Biochemist: The target is a response regulatory domain-containing protein from Alphaproteobacteria.

Its sequence is: MPKTIMLVEDELLVAFDVQDIIEAQGFSVDGPYISVKDAVAAVTAQLPSCAVLDVRLQDGEVFPAADLLEKAGVPIIFHSGHADASDLKRRYSKAAVCEKPCSPAALRDTILELLAE

The starting nanobody, numbered sequentially along the chain, is: AVQLQASGGGFVQPGGSLRLSCAASGFSVSDAHTGWFRQAPGKEREFVSYITDITGRTYYEDSVKGRFTISRDNSKNTVYLQMNSLRAEDTATYYCAARAEIYSSSGDSYEGYWGQGTQVTVSS

Structural biologist: All structures and effects on binding here are computed predictions, presumably reasonable but not measured.

Biochemist: Would you expect the binder swaps D53->R and I54->Y to destabilise the complex?

Structural biologist: No, it is likely much more stable, so this becomes the template. In CDR2, D53 only grazes target D20, whereas R53 makes a backbone hydrogen bond to it. Y54 keeps the contacts with target D20, I21 and A24 and adds P104. Removing a negative charge near D20 may help, but neither swap is tested alone here.

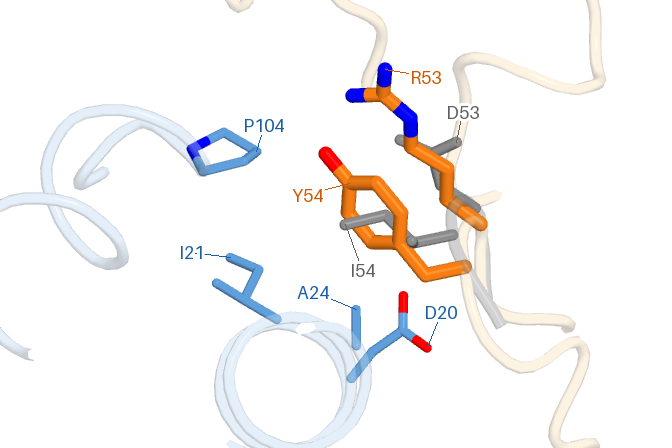
D53->R and I54->Y by target D20, I21, A24 and P104, with old side chains gray, new ones orange and target residues blue. In every panel, a dashed line is a polar contact in that particular model; only those that persist from model to model count as bonds in the text.

Biochemist: Does H33->S with Y54->I give the target a stronger partner?

Structural biologist: Yes, a stronger one is predicted, and both swaps enter the template. In CDR1, H33 hydrogen-bonds to target D20, while the smaller S33 bonds to D17. The restored I54 gives up target P104, which binder I102 now touches. The two contributions can't be separated.

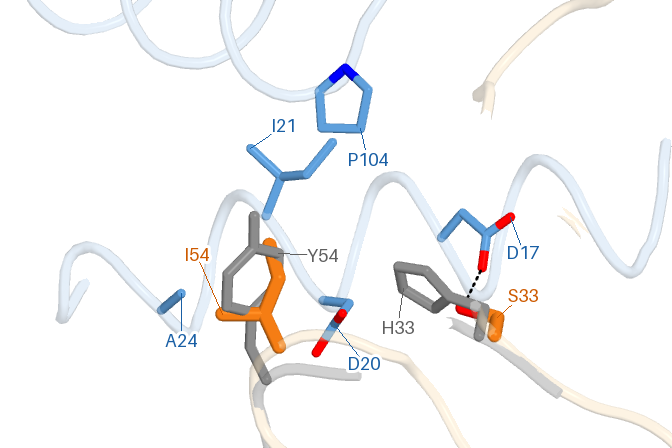
H33->S and Y54->I by target D17, D20, I21, A24 and P104.

Biochemist: Does binding get worse or better with E101->L?

Structural biologist: Better, most likely, and the template takes it. This CDR3 glutamate only skims the target, including acidic D17, while leucine rests against P104. The pose shifts, and binder D108 gains a hydrogen bond to target S103. A nonpolar side chain presumably suits the proline ring better.

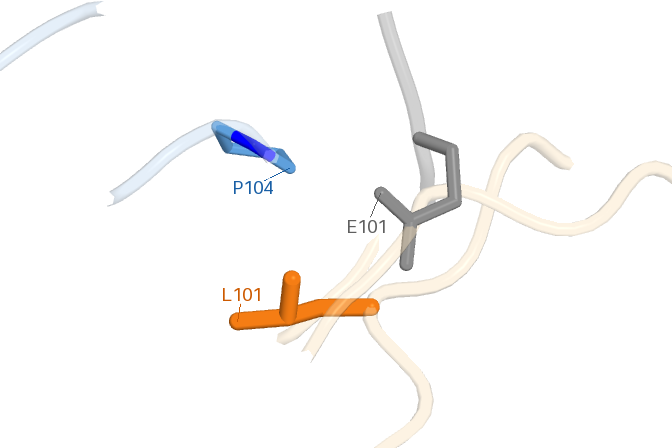
E101->L by target P104, with the old binder laid onto the new pose.

Biochemist: Does S109->Y favour or disfavour binding?

Structural biologist: It is predicted to favour binding and joins the template. In CDR3, serine brushes target P104, and tyrosine only brushes P101 and P104. Binder Y59 gains a hydrogen bond to target Q19, but the local contacts explain little.

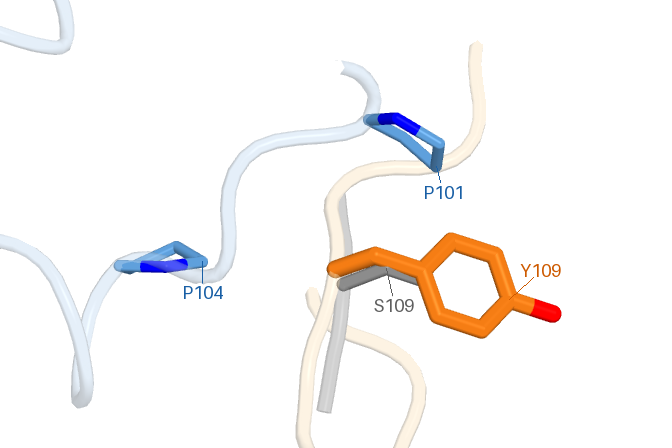
S109->Y by target P101 and P104.

Biochemist: Would you expect Y110->F to destabilise the complex?

Structural biologist: Yes, likely by a lot, so Y110 stays. This CDR3 tyrosine lies against target D17 and P104, whereas phenylalanine meets L13 in a shifted pose. Only the hydroxyl is removed, so it may help position the ring beside the charged aspartate.

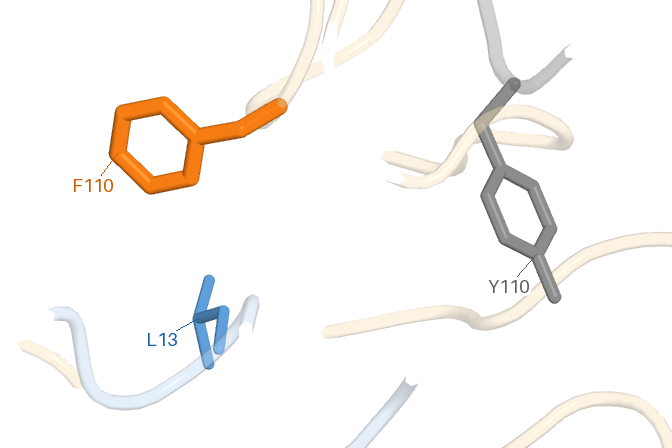
Y110->F by target L13, with the old binder laid onto the new pose.

Biochemist: Does Y50->L with I54->Y make a stronger partner than the template?

Structural biologist: No, a far weaker one is predicted, and neither is kept. In CDR2, L50 still touches target L13 and F16 but loses the tyrosine's packing and hydrogen bond with D17. The binder shifts, and the backbone bond from position 54 moves from target D20 to D17. Either swap could be responsible.

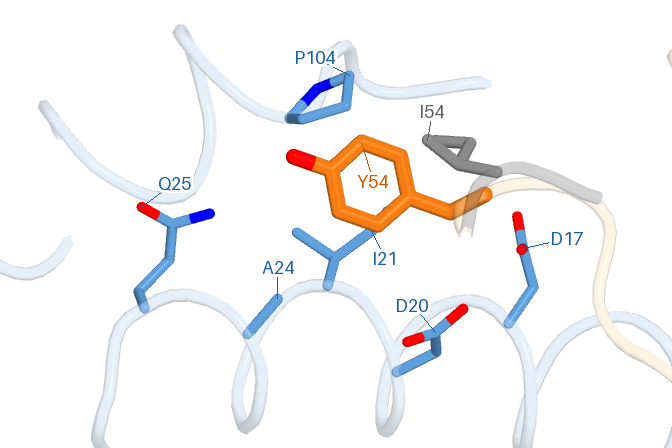
I54->Y by target D17, D20, I21, A24, Q25 and P104, with the old binder laid onto the new pose.

Biochemist: Is binding worse or better with I54->L?

Structural biologist: Most likely neither, so the template keeps I54. Leucine makes the same backbone bond to target D20 and covers D20, I21 and A24, as one might expect from a similarly sized aliphatic side chain.

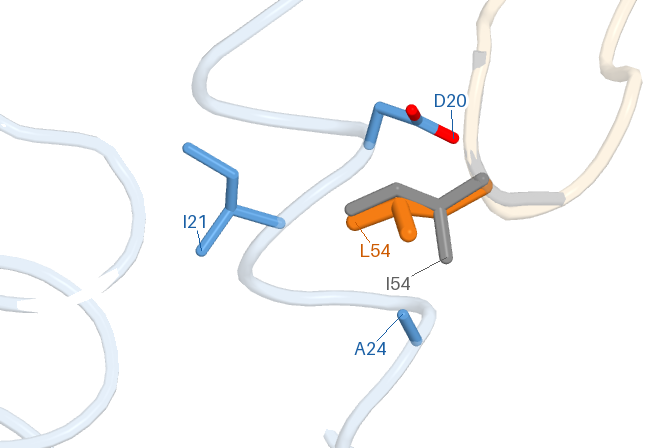
I54->L by target D20, I21 and A24.

Biochemist: Does I54->Y alone favour or disfavour binding?

Structural biologist: It strongly disfavours binding in the prediction and is dropped. Its own contacts match isoleucine's and don't explain that, though binder D108 loses its packing against target P104 and A105. The larger ring may unsettle CDR3. This hints that R53 drove the first step's gain, but the template has changed since then.

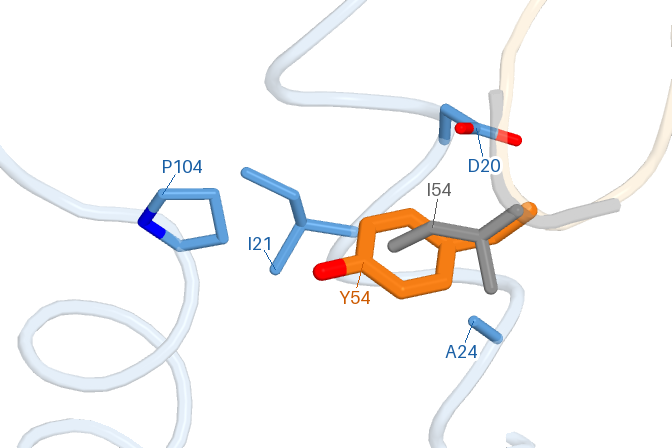
I54->Y by target D20, I21, A24 and P104.

Biochemist: Would R99->E destabilise the complex?

Structural biologist: Yes, it is likely severely destabilised, so R99 stays. This CDR3 arginine leans on target L13 and D17 and forms a salt bridge with the latter. Glutamate puts a negative charge beside D17, presumably turning attraction into repulsion. Binder D108 also loses its hydrogen bonds to target S103 and A105.

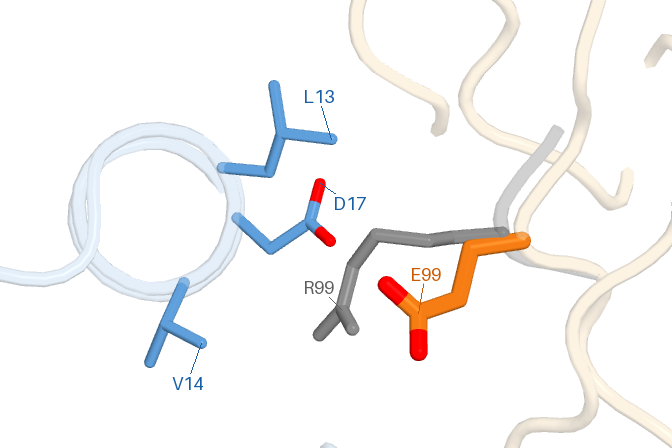
R99->E by target L13, V14 and D17.

Biochemist: Does T55->S with R99->Q give the target a stronger partner?

Structural biologist: No, a much weaker one is expected, and the template stands. In CDR2, S55 keeps the hydrogen bonds to target D20 but, lacking threonine's methyl group, loses contact with E23 and A24. Neutral Q99 hardly reaches target D17. The missing salt bridge fits the previous step, though both swaps may contribute.

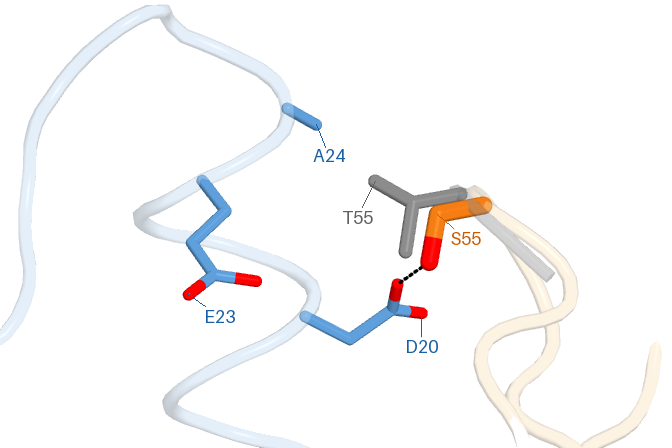
T55->S by target D20, E23 and A24.

Biochemist: Does binding get worse or better with T55->G?

Structural biologist: Far worse, most likely, so T55 remains. Threonine holds target D20 through both backbone and side chain and touches E23 and A24, while glycine keeps no lasting contact. The pose shifts, and binder S33 loses its bond to target D17. Glycine may also loosen the loop.

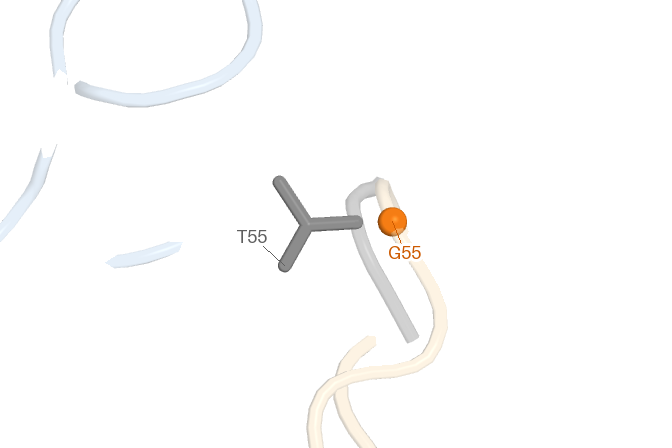
T55->G, with the old binder laid onto the new pose and no target residue near enough to draw.

Biochemist: Does T34->M favour or disfavour binding?

Structural biologist: It is predicted to do neither, and T34 stays. Neither residue at this CDR1 position steadily touches the target, which probably explains the tolerance. Elsewhere, binder D108 gains a backbone bond to target S103, while binder Y59 loses its bond to target Q19.

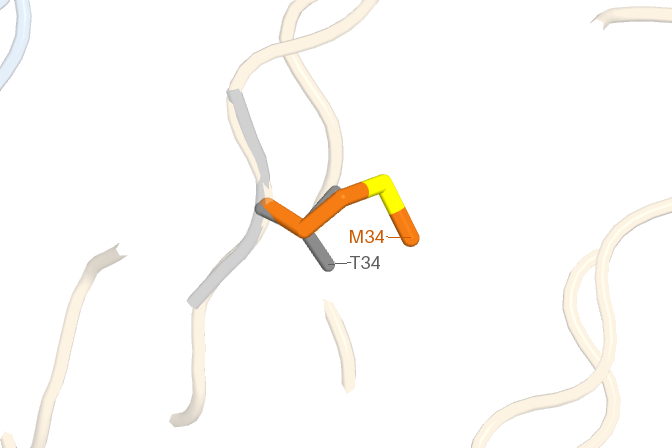
T34->M, with no target residue near enough to draw.

Biochemist: Would you expect I54->K to destabilise the complex?

Structural biologist: Yes, it is likely destabilised, so I54 is retained. Lysine preserves the backbone bond to target D20 but loses the packing against D20, I21 and A24. Taken with leucine and tyrosine, this suggests the patch prefers a medium-sized nonpolar side chain, despite the nearby acid.

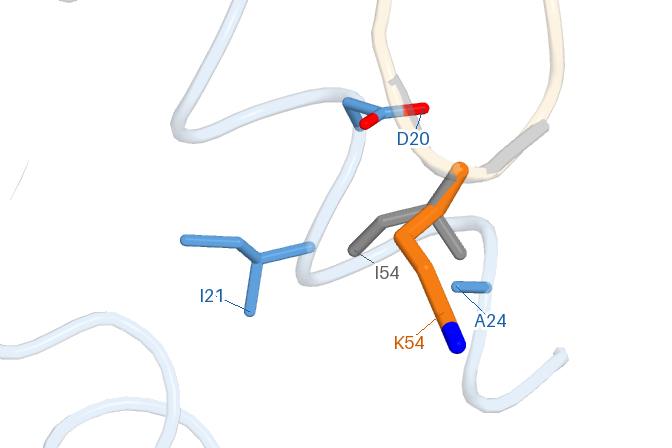
I54->K by target D20, I21 and A24.

Biochemist: Does Y50->R with Y110->R make a stronger partner?

Structural biologist: No, a far weaker one is predicted, and both tyrosines stay. In the template they cover target L13, F16, D17 and P104 between them. Arginines may suit that largely nonpolar surface poorly, but the variant can't be placed reliably, so its contacts are unknown.

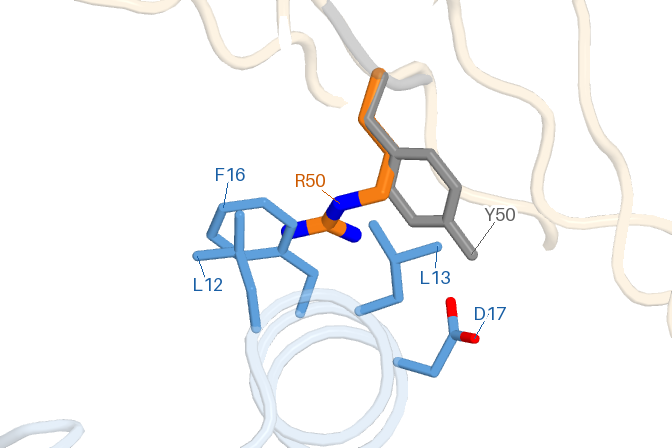
Y50->R by target L12, L13, F16 and D17, with the variant laid onto the earlier design's pose.

Biochemist: Is binding worse or better with S33->Y and Y109->L?

Structural biologist: Much worse, most likely, so the template is unchanged. Binder S33 bonds to target D17, and Y109 lightly touches target P101 and P104. Tyrosine might crowd the serine's site, but with two swaps and no trustworthy pose for the variant, that is only a guess.

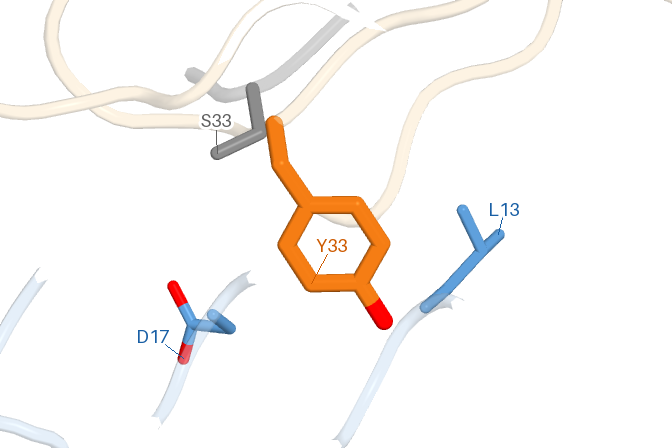
S33->Y by target L13 and D17.

Biochemist: Does Y109->E favour or disfavour binding?

Structural biologist: It is expected to disfavour binding heavily and isn't kept. Glutamate loses even the light contact with target P101 and P104. The binder shifts, and its L101 comes off P104. Since tyrosine also outranks serine, its ring may support the shape of CDR3.

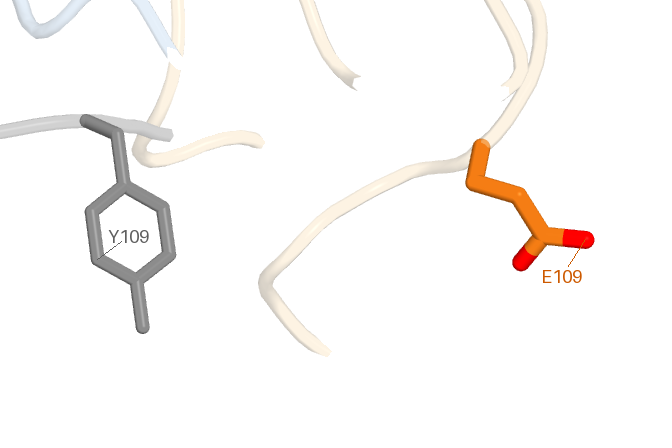
Y109->E, with the old binder laid onto the new pose and no target residue near enough to draw.

Biochemist: Would Y110->L destabilise the complex?

Structural biologist: Yes, likely by a wide margin, so Y110 stays. Like phenylalanine, leucine trades target D17 and P104 for L13 in an altered pose. Binder D108 also loses its bond to target S103. Hydrophobic bulk alone seems insufficient here.

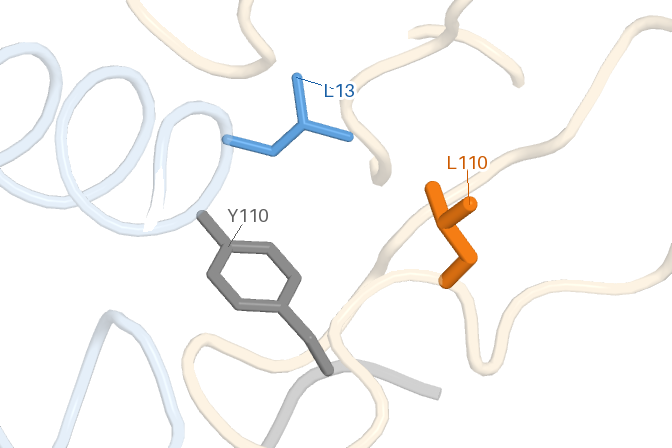
Y110->L by target L13, with the old binder laid onto the new pose.

Biochemist: Which design is best overall?

Structural biologist: The template carrying H33->S, D53->R, E101->L and S109->Y, which is predicted to bind far better than the start, with a confidently modelled interface.

Its sequence is: AVQLQASGGGFVQPGGSLRLSCAASGFSVSDASTGWFRQAPGKEREFVSYITRITGRTYYEDSVKGRFTISRDNSKNTVYLQMNSLRAEDTATYYCAARALIYSSSGDYYEGYWGQGTQVTVSS

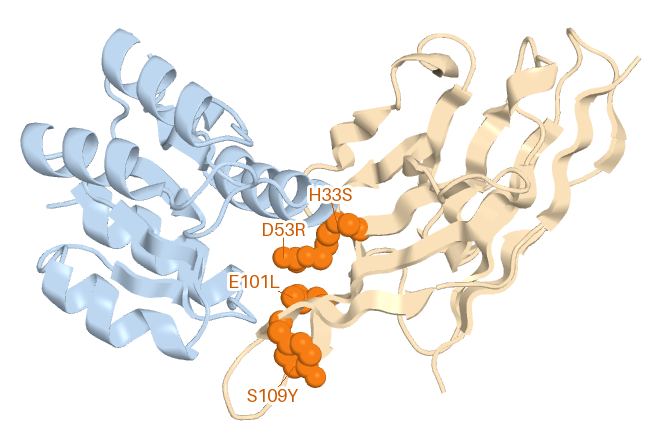
The whole final complex, with the target pale blue, the binder pale orange and side chains that differ from the start as orange spheres.

Biochemist: What does this target want from a binder?

Structural biologist: The predictions favour polar partners for its helical acids. Target D17 takes a salt bridge from binder R99 and hydrogen bonds from S33 and Y50. Target D20 takes hydrogen bonds from binder T52, T55 and the backbone of positions 53 to 55, while target E23 pairs with binder R57.

Around these, they favour nonpolar packing: binder F37, F47, Y50 and Y59 over the target's L12, L13 and F16 patch, isoleucine or leucine at 54 against target I21 and A24, and leucine at 101 on target P104, with binder D108 bonding nearby. Tyrosine is preferred at both 109 and 110.

They argue against an acid at binder position 99, 101 or 109, glycine at 55, lysine or tyrosine at 54 in this template, and phenylalanine or leucine in place of the hydroxyl-bearing ring at 110.